Target, the ribosome-associated translation inhibitor RaiA from Mycobacteriaceae: MGIRSNAHFGVNEQVLDAVIDRIRDALKDFDTARYGVTDVHVERQDDDSFVIKFSMKSSDAEQADVDADAAVEAIKKILRGHFDWGDDVRERQRELTLA

Starting binder, a 94-residue minibinder: MRLIFDLTGLPDDPRYQEAFKEAKRRVVRHWQKSKKSPEHVLTLSFGPDPDHPDPASARILLRLEGAGGERKWFFLYSDELEELDQVLERDVPN

Modelled complex:
Amino acid sequence: MGIRSNAHFGVNEQVLDAVIDRIRDALKDFDTARYGVTDVHVERQDDDSFVIKFSMKSSDAEQADVDADAAVEAIKKILRGHFDWGDDVRERQRELTLA
Amino acid sequence: MRLIFDLTGLPDDPRYQEAFKEAKRRVVRHWQKSKKSPEHVLTLSFGPDPDHPDPASARILLRLEGAGGERKWFFLYSDELEELDQVLERDVPN
Repeated sequence: MGIRSNAHFGVNEQVLDAVIDRIRDALKDFDTARYGVTDVHVERQDDDSFVIKFSMKSSDAEQADVDADAAVEAIKKILRGHFDWGDDVRERQRELTLA
Repeated sequence: MRLIFDLTGLPDDPRYQEAFKEAKRRVVRHWQKSKKSPEHVLTLSFGPDPDHPDPASARILLRLEGAGGERKWFFLYSDELEELDQVLERDVPN
């Protein structure tokens, strides 16, 4: 049984399917091994939001939460490099579940 | 149990950020011990207490949803985190 993290992001523009495809392409640069994550998925949530879901390698919830924080910061940097969102991309919600 | 951290009400101010991070650590520690079914949702958020609209009274809000409704608890961000631990142990199902 593992820990999964869902990071919900909002932006100030409409998130179309083409935007989701660009996010997926940008996240090919994300070094999952460095941040202790696997199985990265991107899904559209609402018109102005998307969720990035990933599994944590650590089974210790406190360590996994720390690792997820670092992973989200790295993901934000990647997205800011591929999109002209600047500070408008914000994590609105983080969910943890057991898989 | 699903665990949700609602960040929309959390200002960039370091005092609030650090208090929320500490509350998050305590909630995660409790959640790690939990074997509850996924129908329960535990949410941690930050914002004004609706009964105390003064911005200086901002609170950490713990919300438990599940069978039979919801319950809410409010904690002053600066000095009520031990009360958060007591609520987690006493009132949040494992």

The site combined a target strand, E91 to L98, with a neighboring helix carrying A61, E62, D65 and D69. The binder's first strand paired with the target strand, making backbone hydrogen bonds from L3, F5 and L7 to target L96, R94 and R92, respectively. The binder's first helix set K24 and R29 against the acidic helix residues, while its W31 lay against target I3, A61 and L96 to L98.

Structures and outcomes alike were computed, not measured, so each effect reflects a model's assessment of the interface. The baseline was the best design at each point, initially the starting binder. All substitutions were in the binder.

## Mutant 1: F5G and L7M

Predicted binding of the F5G/L7M mutant was weaker than that of the baseline. G5 kept the backbone hydrogen bond but lost the ring's packing on target R94 and L96, while M7 shifted its packing from target R92 to Q93 and R94. Glycine offers no side chain and favors strands poorly, making it a plausible cause. The baseline stayed.

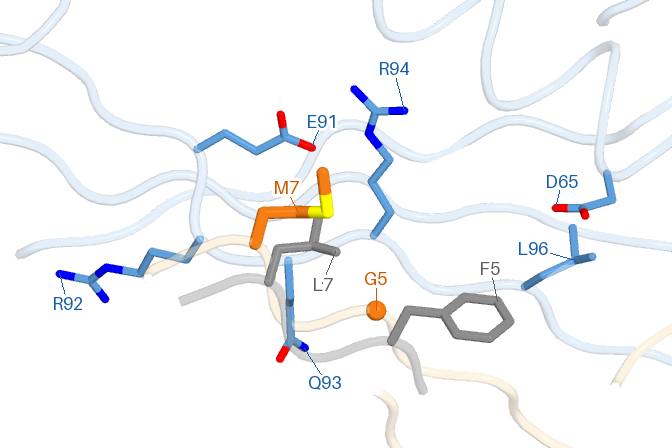
L7M and F5G near target R92, R94 and L96, with old side chains in gray, new ones in orange and target residues in blue. Throughout, dashed lines are the polar contacts of just the one model drawn; the discussion ignores those that don't recur across predictions.

## Mutant 2: T8S and Q17R

Checked in silico, T8S with Q17R looked like a wash and was not kept. In the loop after the binder's first strand, threonine had rested on target R92, which the smaller serine only grazed. Helix position 17 made no lasting target contact with either side chain.

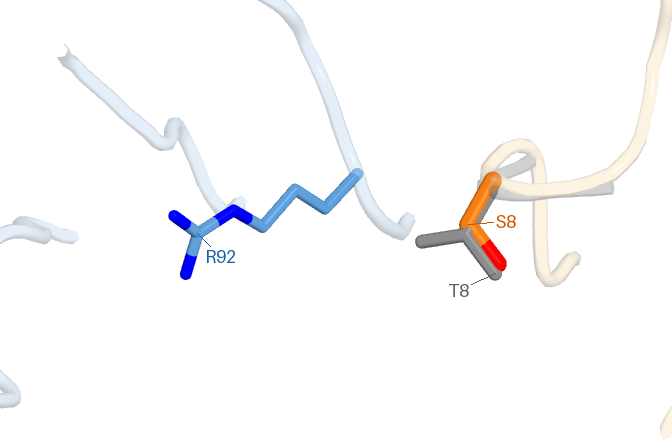
T8S beside target R92.

## Mutant 3: I4R and R29A

In this model, I4R with R29A left the binder no better or worse at binding. R4 kept the packing on target Q93 and E95 and added a salt bridge to E95, while A29 still touched target E62 but lost its salt bridge. The changes may have canceled, or neither bridge mattered much. Neither substitution was retained.

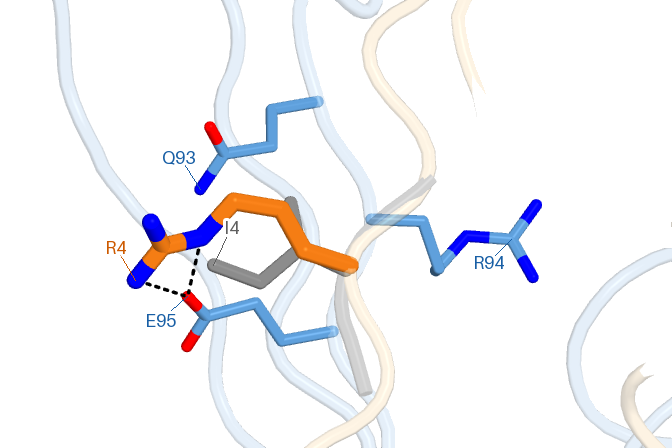
I4R beside target Q93, R94 and E95.

## Mutant 4: T8W and K24R

The predicted effect of T8W with K24R was neutral, so the baseline stood. W8 packed on target R90 as well as R92 and gained a backbone hydrogen bond to R90, but binder D12 lost its salt bridge there. R24 reproduced the lysine's bridges to target D65 and D69, as expected for a swap that preserves charge.

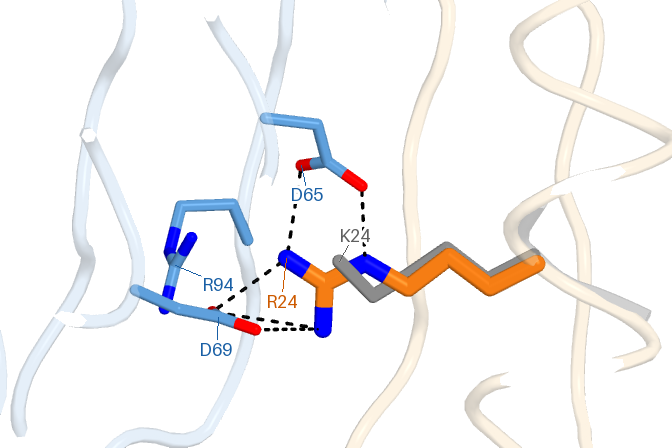
K24R among target D65, D69 and R94.

## Mutant 5: L3W and V28Y

With L3W and V28Y, the complex was predicted to form far less readily. W3 added packing on target L96, and Y28 traded target E62 for L96 and a hydrogen bond to D65. However, binder I4, R29 and W31 all lost packing, suggesting that two bulky rings crowded the interface. Both were dropped.

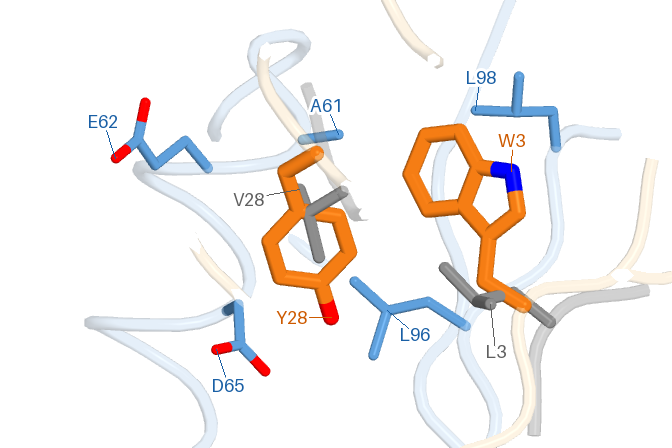
V28Y and L3W near target A61, E62, D65 and L96.

## Mutant 6: L3Q and D6N

The L3Q/D6N mutant looked like a step backward in the prediction and was set aside. Q3 kept the backbone bond to target L96, and N6, like the aspartate, only brushed target R92. The contacts did not explain the decline, though a polar residue at position 3 may have weakened the binder's own hydrophobic packing.

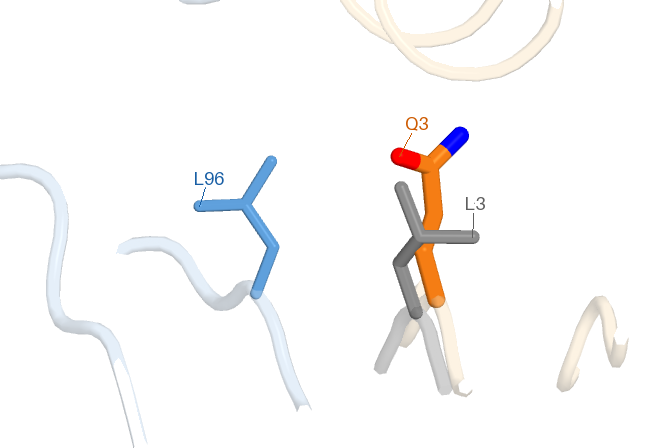
L3Q opposite target L96.

## Mutant 7: F5Y and Q32K

Modelled binding with F5Y and Q32K was on par with the baseline, which remained. Y5 preserved the ring's contacts and hydrogen-bonded to target D65, but binder K24 lost its bridge to that aspartate, perhaps an even exchange. K32 stayed on target A61 and swapped a hydrogen bond with D60 for one with the backbone of S59.

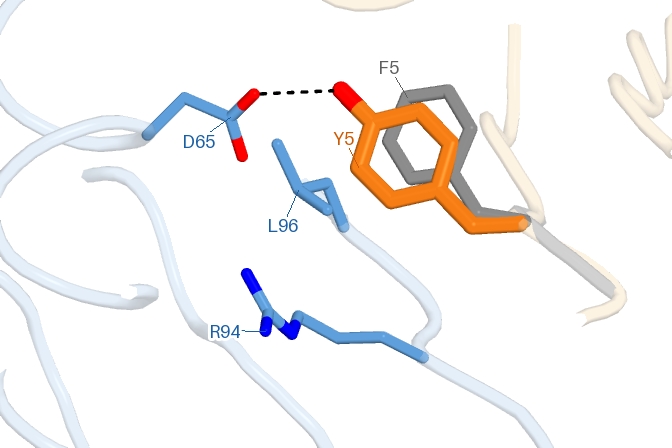
F5Y near target D65, R94 and L96.

## Mutant 8: R2K and I4M

In silico, R2K with I4M made little difference, and neither was carried forward. K2 kept the salt bridge to target E95 and also packed against it, while M4 let go of E95 and stayed on Q93. These strand positions appeared tolerant of conservative changes.

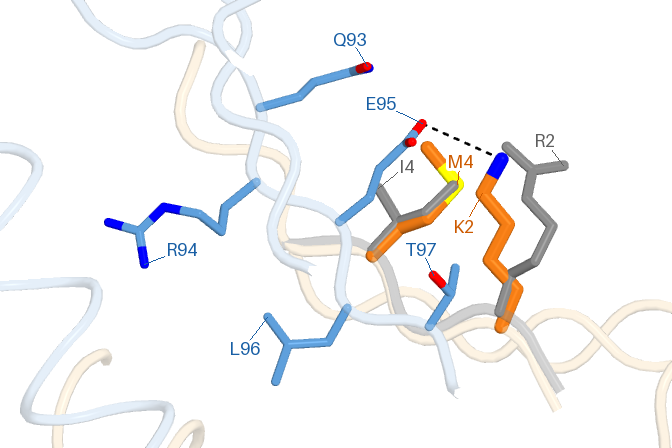
R2K and I4M along target Q93 to T97.

## Mutant 9: L3E and K24R

In this model, L3E with K24R left the binder worse at binding. E3 retained its backbone bond to target L96, and R24 kept both salt bridges while adding packing on target D65. Since K24R had been tolerated in mutant 4, suspicion fell on the charge replacing leucine, although no lost contact accounted for the result. The baseline was unchanged.

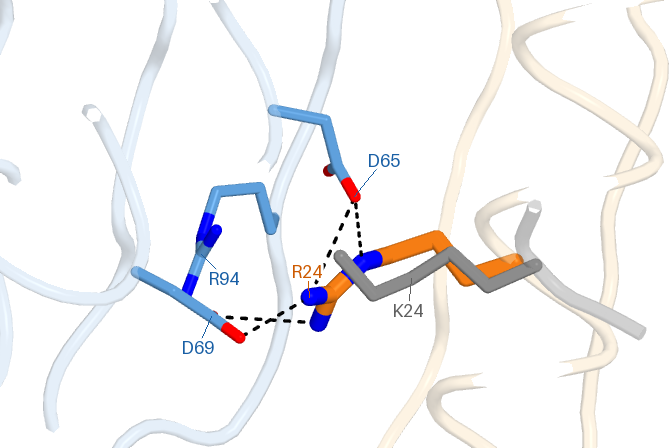
K24R beside target D65, D69 and R94.

## Mutant 10: F5L and Q32W

The computed effect of F5L with Q32W was favorable. Q32 had hydrogen-bonded to target D60 and touched A61, whereas W32 gave up D60 and spread across target G2, I3, A61 and L98. L5 held on to target R94 but no longer reached L96. Covering a largely nonpolar patch with the indole was a plausible source of the gain, though neither substitution was tested alone. This mutant became the baseline.

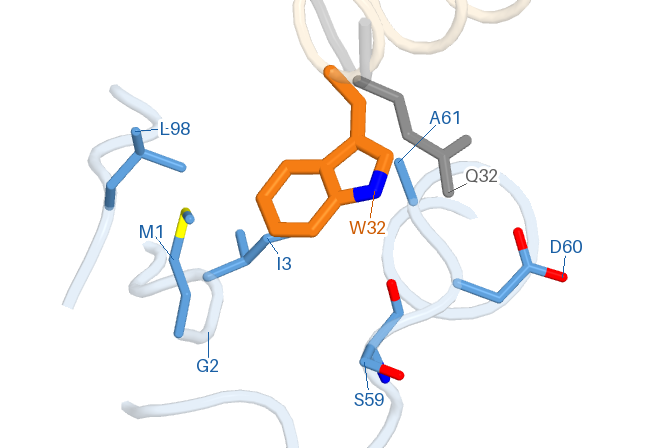
Q32W among target G2, I3, D60, A61 and L98.

## Mutant 11: W31I and W32I

After W31I and W32I, the complex was expected to form less readily. Of target I3, L96, T97 and L98, position 31 retained only L98, and I32 withdrew to target A61 and E62. Isoleucine is hydrophobic but apparently too short to span this patch. Both tryptophans stayed.

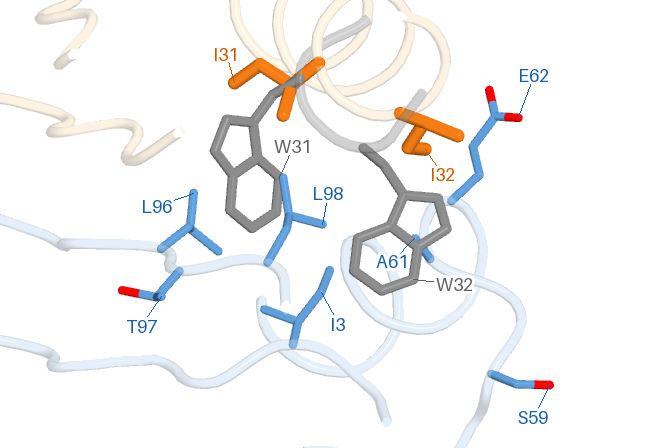
W32I and W31I near target I3, A61, E62 and L96 to L98.

## Mutant 12: L3S and T8I

The L3S/T8I mutant looked like a large step backward computationally and was discarded. Baseline L3 had bonded to and packed on target L96, and T8 had touched target R92, but the mutant could not be placed reliably enough to read its contacts. Earlier tolerance at position 8 pointed tentatively to the loss of leucine.

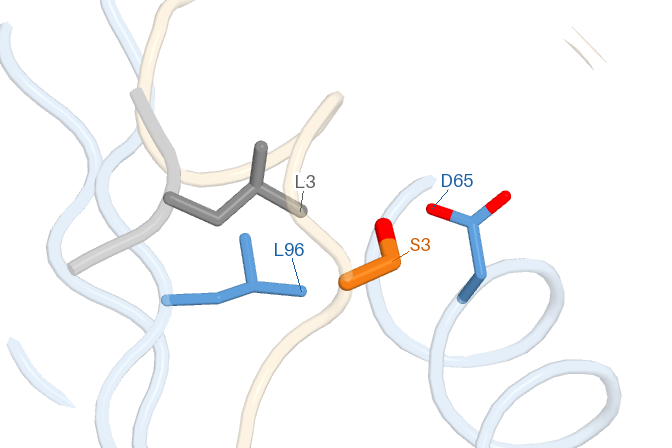
L3S near target D65 and L96, with the mutant overlaid on the baseline pose.

## Mutant 13: L7F and L61G

Predicted binding with L7F and L61G was stronger than that of the baseline. F7 kept the backbone bond to target R92 and extended its packing from E91 and R92 to Q93 and R94, while binder L5 gained contact with target L96. A flat ring can lie along the aliphatic stems of such long polar side chains. Binder position 61, in the third strand, had no persistent target contact, but an indirect contribution could not be excluded. Both substitutions entered the baseline.

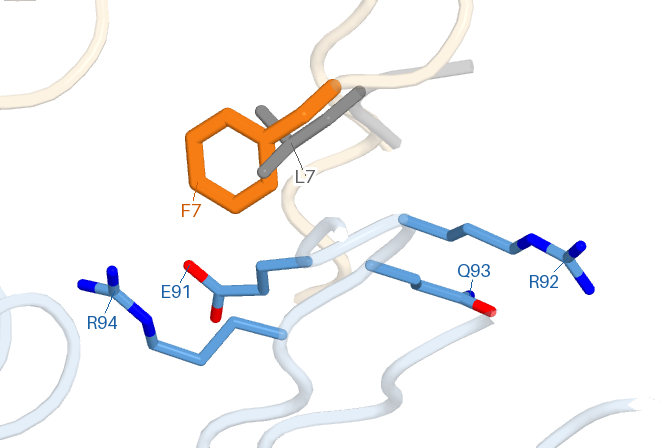
L7F against target E91 to R94.

## Mutant 14: T8E and S57R

Tested in silico, T8E with S57R looked like an even trade and was not adopted. E8 packed on target R92 as threonine had, forming no salt bridge despite the opposite charges. Loop position 57 remained without a stable target contact.

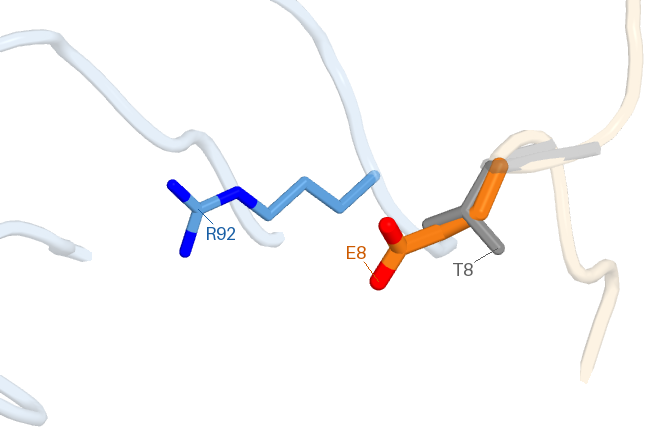
T8E beside target R92.

## Mutant 15: I4H and F7Y

In the model, I4H with F7Y made the binder worse at binding. H4 moved from target Q93 to E95, and binder R2 lost its bridge to E95. Y7 lost contact with target R94, perhaps because the hydroxyl shifted the ring. Either substitution could have been responsible, and neither was kept.

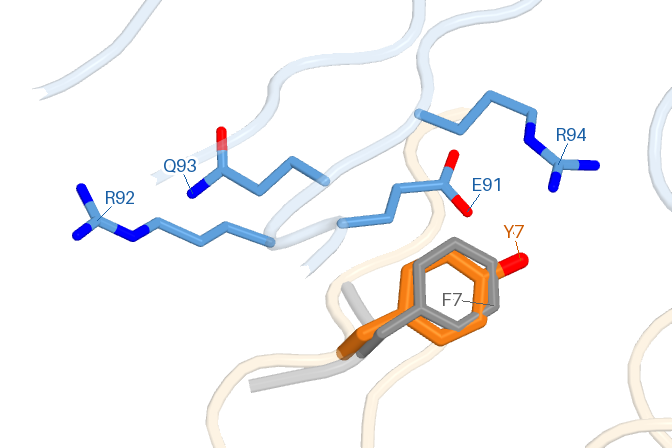
F7Y against target E91 to R94.

## Mutant 16: A67P and F75Y

The predicted effect of A67P with F75Y was detrimental. Neither the loop residue 67 nor the fourth-strand residue 75 had steady target contacts before or after, so the contacts offered no explanation. A disturbance of the binder's fold was possible. The baseline stood.

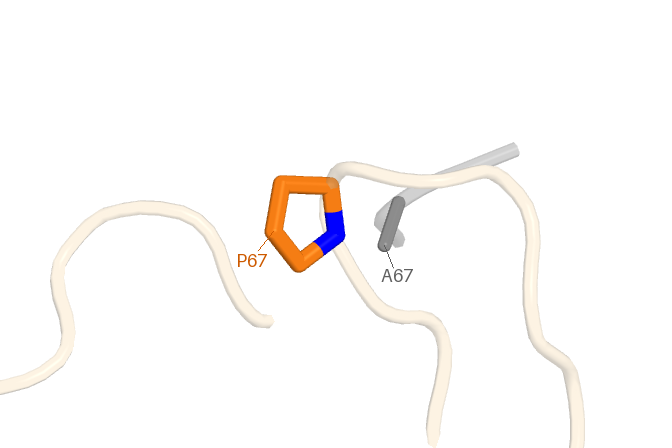
A67P, with no target residue close enough to be drawn.

## Mutant 17: L5R and F7L

With L5R and F7L, the modelled complex formed much less readily. R5 gained a salt bridge to target D69 but lost L96 and placed its positive charge beside target R94. L7 no longer packed on target R92. Repulsion and reduced nonpolar coverage probably outweighed the new bridge, and both substitutions were rejected.

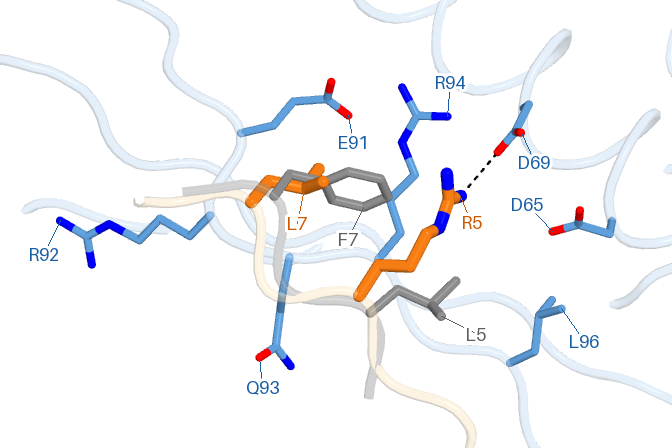
F7L and L5R near target D69, E91 to R94 and L96.

## Mutant 18: T8Y and W31L

The T8Y/W31L mutant looked like a major setback in the prediction and was not retained. Y8 scarcely reached target R92. L31, like isoleucine earlier, kept target L98 but lost I3, L96 and T97. Because position 8 had accepted even tryptophan, the missing indole at 31 was the likelier cause.

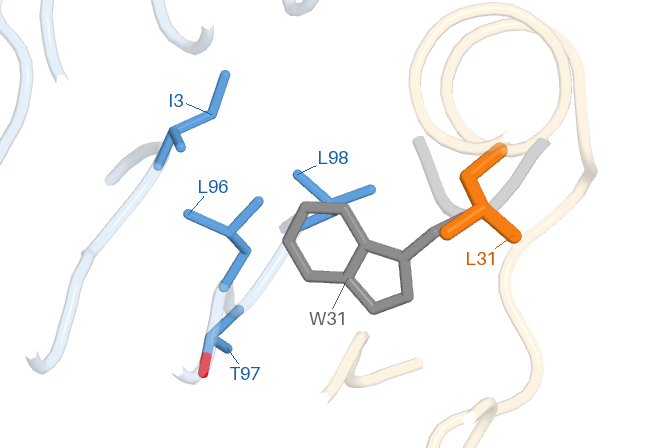
W31L near target I3 and L96 to L98.

## Final design

The best design was mutant 13, which carried F5L, L7F, Q32W and L61G and was predicted to bind better than the start, with a confidently modelled interface.

Final sequence: MRLILDFTGLPDDPRYQEAFKEAKRRVVRHWWKSKKSPEHVLTLSFGPDPDHPDPASARIGLRLEGAGGERKWFFLYSDELEELDQVLERDVPN

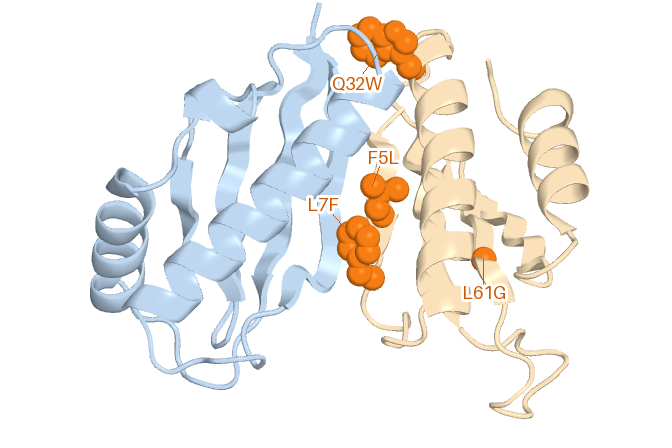
The final complex, with the target in pale blue, the binder in pale orange and side chains that differ from the start as orange spheres.

## What the target wanted

The predictions favored a binder strand paired with target R92, R94 and L96 and lined with hydrophobic side chains: leucine at 3, leucine or an aromatic ring at 5, and phenylalanine at 7. On the binder helix, they favored tryptophans at 31 and 32, covering the patch around target I3, A61, L96 and L98. A compact V28 and a basic residue at 24, facing target D65 and D69, completed the interface. Binder positions 2, 4 and 8 accepted some variation, and new salt bridges did not accompany any clear predicted gain.

Because substitutions came in pairs, individual blame remained an inference. The predictions argued against polar or charged residues at binder position 3, bulky rings at 3 and 28 together, glycine or arginine at 5, and shorter aliphatic replacements for W31.